The target was the bacterial manganese transport regulator: MTPSKENYLKVLLELSGGKEVHSSDVANALGVTRASVSCMMKRLRDEGYVVKEKYGAVSLTEKGLKEAANVKRRYNLLKLFFVRILGVDTATAAEDACRIEHIISPESISKIHERLNCI

The starting antibody Fv, with heavy (HC) and light (LC) chains each numbered sequentially, was: VH: EVQLLESGGGLVQPGGSLRLSCAASGFKFSYYIMSWVRQAPGKGLEWVSSISLFGDEIYYADSVKGRFTISRDNSKNTLYLQMNSLRAEDTAVYYCARSPDISYVIFSGFAVWGQGTTVTVSS VL: QAVLTQPASLSASPGASASLTCTLRSGINVGLHSIYWYQQKPGSPPQYLLRYYSDSDKQQGSGVPSRFSGSKDASANAGILLISGLQSEDEADYYCMIWHSGGAVFGGGTKLTVL

Predicted structure:
Amino acid sequence: MTPSKENYLKVLLELSGGKEVHSSDVANALGVTRASVSCMMKRLRDEGYVVKEKYGAVSLTEKGLKEAANVKRRYNLLKLFFVRILGVDTATAAEDACRIEHIISPESISKIHERLNCI
Amino acid sequence: EVQLLESGGGLVQPGGSLRLSCAASGFKFSYYIMSWVRQAPGKGLEWVSSISLFGDEIYYADSVKGRFTISRDNSKNTLYLQMNSLRAEDTAVYYCARSPDISYVIFSGFAVWGQGTTVTVSS
Amino acid sequence: QAVLTQPASLSASPGASASLTCTLRSGINVGLHSIYWYQQKPGSPPQYLLRYYSDSDKQQGSGVPSRFSGSKDASANAGILLISGLQSEDEADYYCMIWHSGGAVFGGGTKLTVL
Repeated sequence: MTPSKENYLKVLLELSGGKEVHSSDVANALGVTRASVSCMMKRLRDEGYVVKEKYGAVSLTEKGLKEAANVKRRYNLLKLFFVRILGVDTATAAEDACRIEHIISPESISKIHERLNCI
Repeated sequence: EVQLLESGGGLVQPGGSLRLSCAASGFKFSYYIMSWVRQAPGKGLEWVSSISLFGDEIYYADSVKGRFTISRDNSKNTLYLQMNSLRAEDTAVYYCARSPDISYVIFSGFAVWGQGTTVTVSS
Repeated sequence: QAVLTQPASLSASPGASASLTCTLRSGINVGLHSIYWYQQKPGSPPQYLLRYYSDSDKQQGSGVPSRFSGSKDASANAGILLISGLQSEDEADYYCMIWHSGGAVFGGGTKLTVL
């Protein structure tokens, strides 16, 4: 899974919550063109992460939701680690967690989780 | 409207079994961490169990480990609690609760609550 | 030794402020925990009020008035729920909660009476 695909799936998850999500919502949230969103959504549909709904809405498949949730888990664990263990400012922790969530190893996330469970 | 509705409570003898259900509506159930919290008559709140979006991370209170099993069916928007080897001290109102945000990490609050279902364990 | 200790009752006058404490067991550092607060009225399920970790890491529950706020007293190893401008509908049981050792742990609750 590439960082760009992960960002799209994460944004779809974050915009979801009982309302329809459209390509324009995603474009606005990511600061990219509608053409770029259309291209990426086709790739995500072809790979089984999203489906096209009626009237141009987009939703996550179970596969897509699982991948989006995994990215969000890494973000939340990183943010908690930076704030509560390292004492990093909340805004800085959120920014760093957002950048690191795509590249951190599963071993590192597992160790962070274990450390957080000890407190 | 976001709603959680518990069912399946009742009177059961010690050593018996009971299965609780929590029907969710008004939100995307599969996007939230779900929990059971109970309250014995005249007493405070006690957390029972929490389950992640896909059931790959599950936590239980020590008092129920090995006897209770939390599960969810995302296709039916339903949370379950299978309670076996019931004891008098399991007598309580059982609440279903949802996390405040779309979140993977179990370490969160209990933002939306059902009205509860009563379990009575008595001879 | 309870993980969280709350006074059983507290009384305050309408319009005044109430400060509800949630003291953590010796050996558990309040500075490392989010403190969750819940309100429960007789015959009703609990309602989520707020979470407090720090002034920059906190969350107000949906629809919860800003007169409800959280803080910590590090010297007392305690979380604090402050209710300002007390109203008669604030009369309720109040529970604190933390995540500790892989589980959620509630305090025993404080009954707030508004006289």

All structures and binding effects here were computed rather than measured, and may be mistaken.

Following substitution of HC tyrosine 31 to phenylalanine, HC phenylalanine 54 to glutamate and LC arginine 51 to glutamate, the target was predicted to be bound worse than by the starting design. HC Tyr31 (CDR-H1) had rested against target Leu13, Ser16 and Leu65, and HC Phe54 (CDR-H2) against target Leu65 and Lys66. The mutant could not be placed reliably. Putting a carboxylate beside a leucine perhaps outweighed any relief of repulsion between LC framework Arg51 and target Arg84.

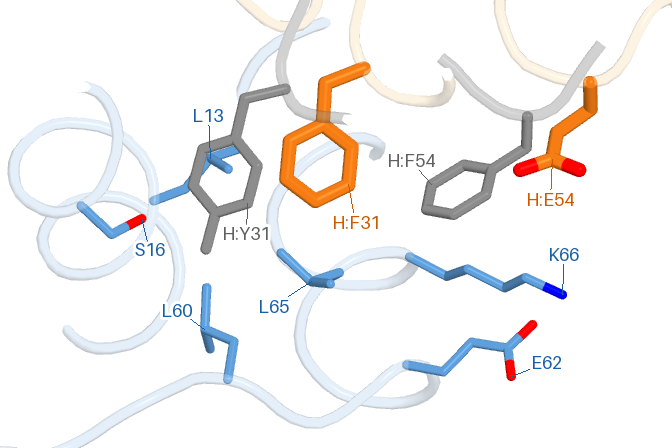
HC tyrosine 31 to phenylalanine and phenylalanine 54 to glutamate, with old side chains gray, new ones orange, and target residues including Leu13, Leu65 and Lys66 blue. Only one of the repeated predictions is pictured each time, with dashes for its possible hydrogen bonds; some don't hold up in repeat predictions, and the text doesn't count them.

The mutant combining HC tyrosine 31 to serine, HC valine 105 to isoleucine, LC leucine 32 to phenylalanine and LC serine 34 to lysine was a worse predicted binder than the starting design, still the current lead. HC Val105 (CDR-H3) had touched target Asn76 and Leu77, while LC Ser34 (CDR-L1) had hydrogen-bonded to target Arg84, which a lysine might repel. No dependable complex emerged to test this.

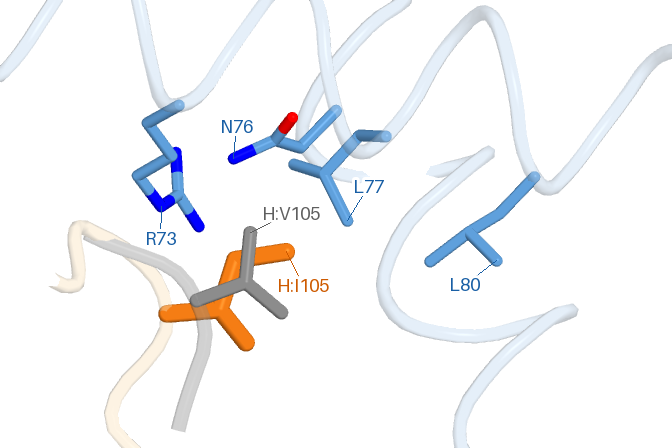
HC valine 105 to isoleucine, beside target Asn76 and Leu77.

In silico, with HC tyrosine 59 to phenylalanine, HC isoleucine 102 to threonine and LC leucine 32 to asparagine, affinity declined relative to the current lead. Only HC Ile102 had made substantial contact, with target Leu13. The new geometry was uncertain, but a smaller, polar threonine plausibly suited that leucine less well.

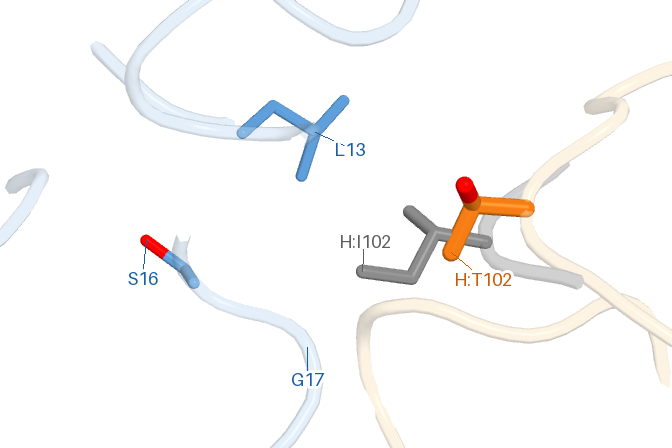
HC isoleucine 102 to threonine, near target Leu13, Ser16 and Gly17.

Carrying HC tyrosine 31 to phenylalanine, LC serine 56 to proline, LC histidine 100 to tyrosine and LC serine 101 to tyrosine, the antibody was impaired in predicted binding. Proline lacks the hydroxyl of LC Ser56 (CDR-L2), which had hydrogen-bonded to target Thr90. The two CDR-L3 residues had only grazed the target's C-terminus, and without a settled structure the cause stayed open.

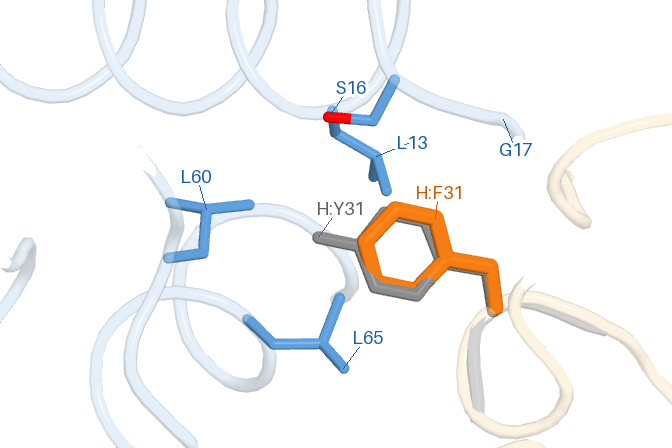
HC tyrosine 31 to phenylalanine, overlaid on the earlier design's pose near target Leu13, Ser16 and Leu65.

The computed verdict on HC phenylalanine 54 to lysine, valine 105 to leucine and phenylalanine 107 to asparagine was reduced binding. Two aromatic rings were removed, one from target Leu65 and Lys66, the other from target His113 and Asn117. Lost packing was a likely cause, although the mutant's orientation was unresolved.

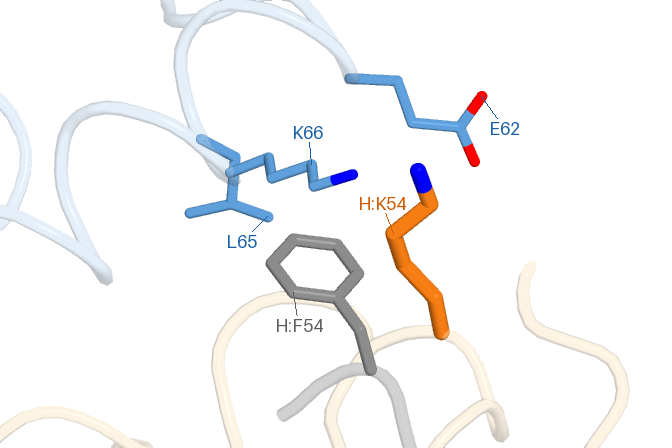
HC phenylalanine 54 to lysine, beside target Glu62, Leu65 and Lys66.

For HC leucine 53 to phenylalanine with LC serine 101 to alanine, the prediction was weaker binding than the current lead's. The original residues had merely brushed the target, at Ala69 and at Asn117 and Ile119 respectively. These faint contacts did not explain the result, and the mutant gave no trustworthy complex.

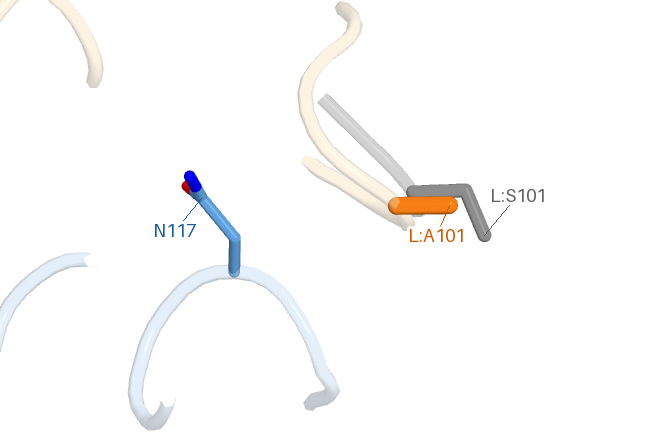
LC serine 101 to alanine, beside target Asn117.

Following HC phenylalanine 54 to aspartate, HC isoleucine 102 to serine, HC tyrosine 104 to leucine and LC tyrosine 53 to glutamate, the target was expected to be bound less well. HC Tyr104 had lain against target Arg73, and LC Tyr53 against target Val83 and Arg84. No clear binding mode remained, perhaps because three rings and an isoleucine left the interface together.

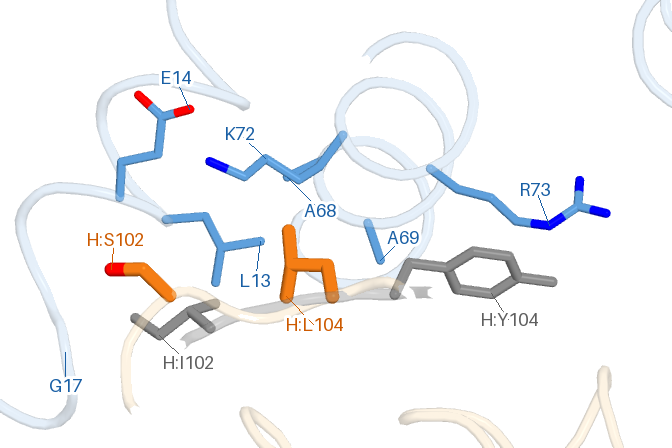
HC tyrosine 104 to leucine and isoleucine 102 to serine, near target Leu13, Lys72 and Arg73.

The mutant with HC tyrosine 31 to arginine, tyrosine 59 to phenylalanine, isoleucine 102 to phenylalanine and serine 103 to lysine was a poorer modelled binder, leaving the starting design as the current lead. Both residues covering target Leu13 had been replaced, and the lysine, at a position that had skimmed target Asn76, may have been repelled by nearby Lys72 and Arg73. Its placement was too doubtful to tell.

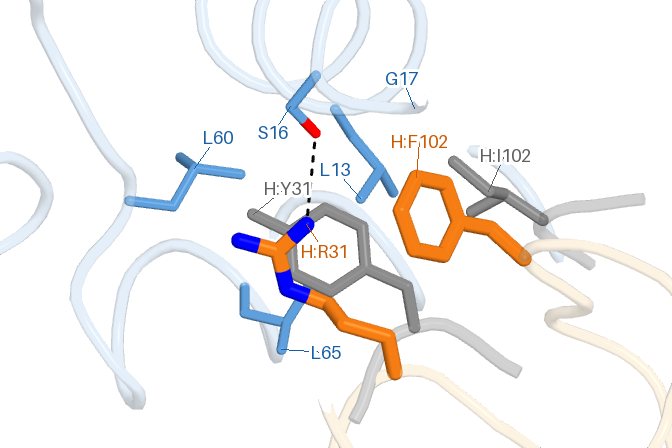
HC tyrosine 31 to arginine and isoleucine 102 to phenylalanine, around target Leu13, Ser16 and Leu65.

In silico, with HC serine 30 to arginine, HC serine 103 to tyrosine and LC leucine 32 to lysine, affinity improved, and this mutant became the current lead. Three marginal positions now engaged the target. HC Arg30 hydrogen-bonded to the backbone of target Leu60 and lay along Leu65, HC Tyr103 packed against target Lys72 and Asn76, and LC Lys32 bonded to the backbone of target Arg84. HC Ile102 also gained contact with target Gly17. Greater reach and new hydrogen-bond donors probably helped, though no single substitution could be credited.

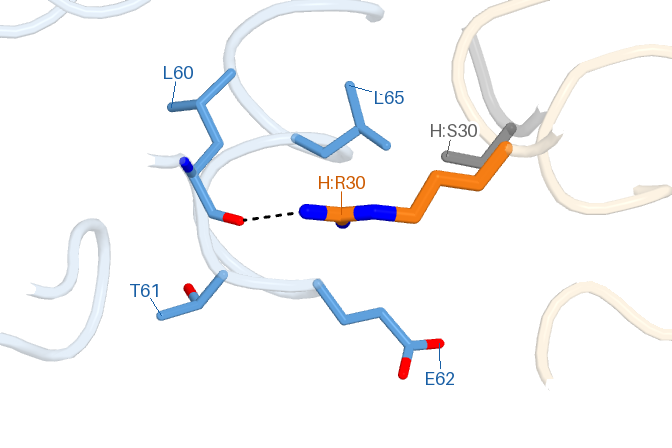
HC serine 30 to arginine, beside target Leu60, Glu62 and Leu65.

Carrying HC tyrosine 31 to isoleucine and leucine 53 to isoleucine, the antibody was about unchanged in predicted binding, and the current lead was kept. HC Ile31 held target Leu13 and Leu65 but not Ser16, while HC Ile53 stayed peripheral. New packing of HC Phe54 on target Ala69 may have offset the lost contacts of HC Arg30 with target Leu60 and HC Ile102 with target Gly17.

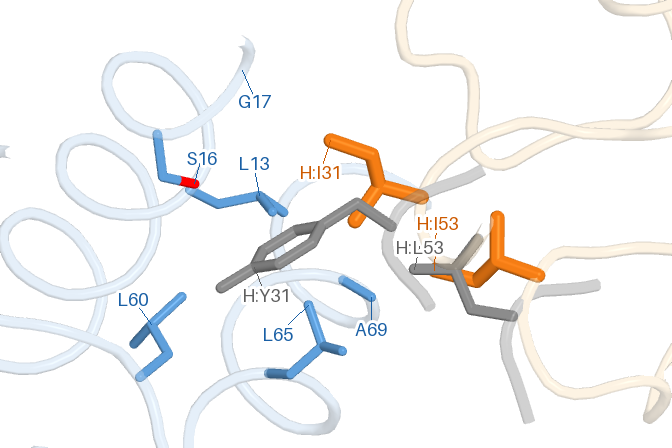
HC tyrosine 31 to isoleucine and leucine 53 to isoleucine, near target Leu13, Leu65 and Ala69.

The computed verdict on HC tyrosine 31 to phenylalanine with LC glycine 102 to serine was reduced binding. LC Ser102 formed hydrogen bonds to target Asn117, but HC Phe31 kept only target Leu65, giving up Leu13 and Ser16. The bonds to the target backbone at Leu60 and Arg84 also disappeared, as did packing at Gly17. These losses apparently outweighed the gain.

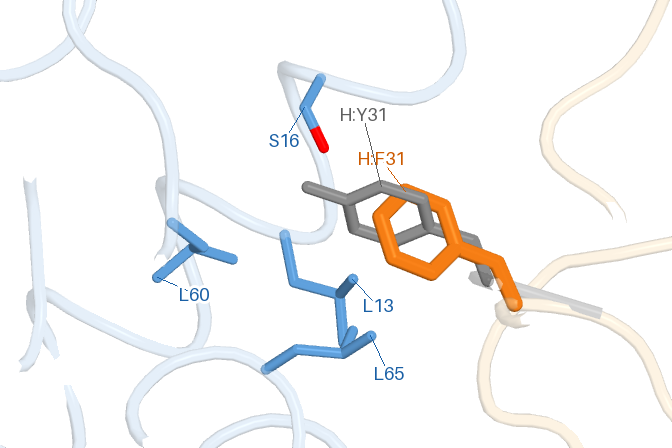
HC tyrosine 31 to phenylalanine, among target Leu13, Ser16, Leu60 and Leu65.

For HC arginine 30 to serine with valine 105 to threonine, the prediction was far weaker binding than the current lead's. The reversion removed the side chain that had reached target Leu60 and Leu65, and threonine placed a hydroxyl where valine had packed against target Asn76. No credible complex was obtained.

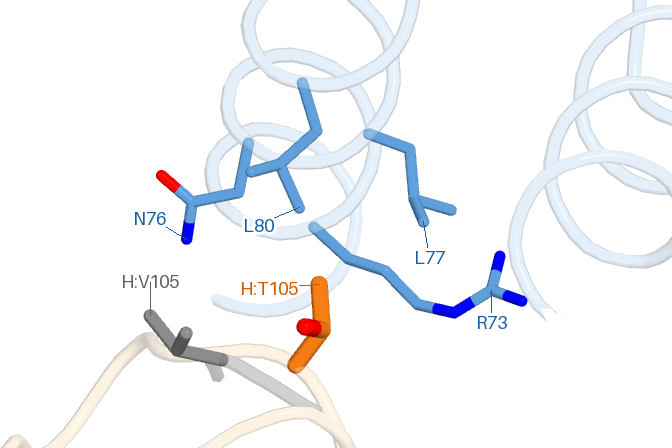
HC valine 105 to threonine, near target Asn76, Leu77 and Leu80.

Following HC arginine 30 to serine and LC lysine 32 to leucine, the target was predicted to be bound worse than by the current lead. HC Ser30 lost the bond to target Leu60 and scarcely reached Leu65. LC Leu32 packed against target Arg84 and bonded to it through its own backbone, replacing the lysine's bond to the target backbone. At least one reverted residue therefore mattered. The steeper fall of the preceding mutant, which shared HC Ser30, suggested that HC Thr105 carried its own cost.

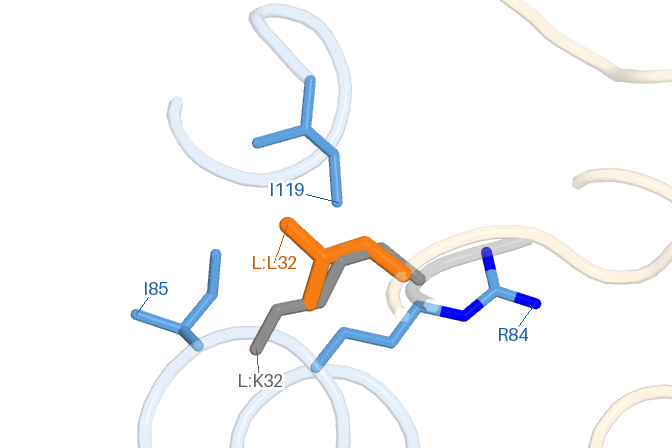
LC lysine 32 to leucine, beside target Arg84, Ile85 and Ile119.

The mutant with HC valine 105 to tyrosine, HC isoleucine 106 to proline, LC histidine 33 to tryptophan and LC glycine 102 to serine was a better predicted binder and became the current lead. Where valine had met only target Asn76, HC Tyr105 spanned target Arg73, Leu77 and His113, hydrogen-bonding to His113 and, through its own backbone, to Asn76. HC Pro106 brought a previously idle position onto target Leu80. LC Trp33 covered target Arg84, whereas histidine had only grazed Ile119, and LC Ser102 remained marginal.

Elsewhere, HC Ile102 reached target Glu14 and LC Tyr53 bonded to target Thr90, while HC Phe107 left target Leu116 and LC Ser34 lost its bond to target Arg84. Broader coverage of the target's helical surface plausibly explained the joint gain.

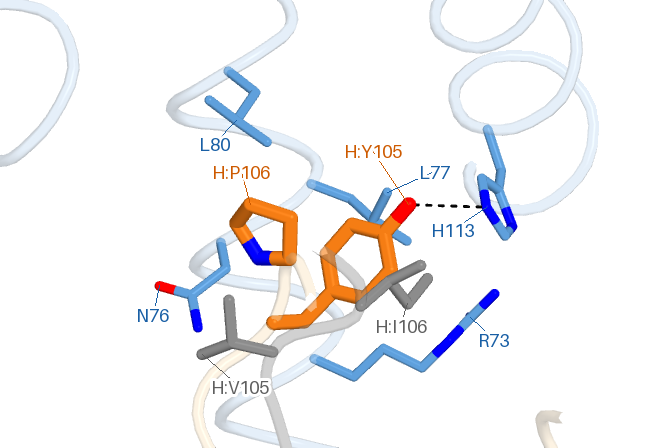
HC valine 105 to tyrosine and isoleucine 106 to proline, among target Arg73, Asn76, Leu77, Leu80 and His113.

In silico, with LC serine 34 to aspartate and serine 101 to asparagine, affinity improved over the current lead, and both substitutions were kept. LC Ser101 had bonded to the target backbone at Asn117 and Ile119; the asparagine retained the Asn117 bond and added packing there. LC Lys32 gained a bond to the backbone of target Val83, LC Trp33 reached target Ile119, and the LC Ser102 backbone bonded to target Asn117, although HC Tyr59 lost its bond to target His113. Neither residue at LC position 34 made a lasting contact, so any contribution from aspartate went unexplained.

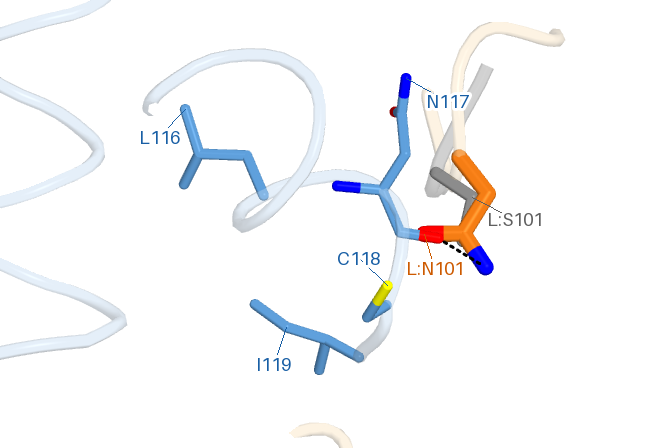
LC serine 101 to asparagine, beside target Asn117 and Ile119.

This was the best design overall, predicted to bind far better than the start: VH: EVQLLESGGGLVQPGGSLRLSCAASGFKFRYYIMSWVRQAPGKGLEWVSSISLFGDEIYYADSVKGRFTISRDNSKNTLYLQMNSLRAEDTAVYYCARSPDIYYYPFSGFAVWGQGTTVTVSS VL: QAVLTQPASLSASPGASASLTCTLRSGINVGKWDIYWYQQKPGSPPQYLLRYYSDSDKQQGSGVPSRFSGSKDASANAGILLISGLQSEDEADYYCMIWHNSGAVFGGGTKLTVL

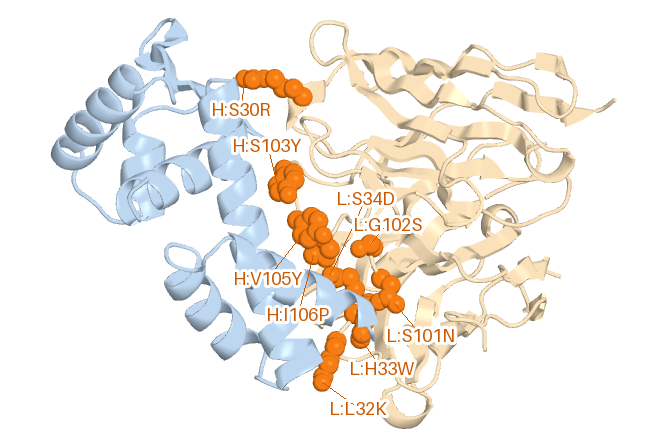
The final complex, with the target pale blue, the antibody pale orange and side chains differing from the start as orange spheres.

Taken together, the predictions favored nonpolar or aromatic cover for target Leu13 and Leu65, supplied by HC Tyr31, Phe54 and Ile102. At the edge of this patch they favored a long cationic donor, HC Arg30, which reached the target's Leu60 backbone and finally paired with Glu62. Along the target helix from Ala69 to Leu80 they favored rings, namely HC Tyr103, Tyr104, Tyr105 and Pro106, with Tyr105 also engaging target His113 and HC Glu57 countering target Arg73. Target Val83 and Arg84 were suited by the long lysine and broad tryptophan at LC positions 32 and 33. Hydrogen-bonding residues completed the site: LC Tyr53 for target Thr90, and LC His100, Asn101 and Ser102 for target Asn117 and Ile119.

The predictions disfavored mutants with a charge at HC position 54, small polar residues at HC positions 102 or 105, or a return to serine at HC position 30. At HC position 31, isoleucine appeared tolerable, whereas phenylalanine, serine and arginine occurred only in mutants predicted to bind less well. Because the substitutions came in groups, these preferences remained inferences.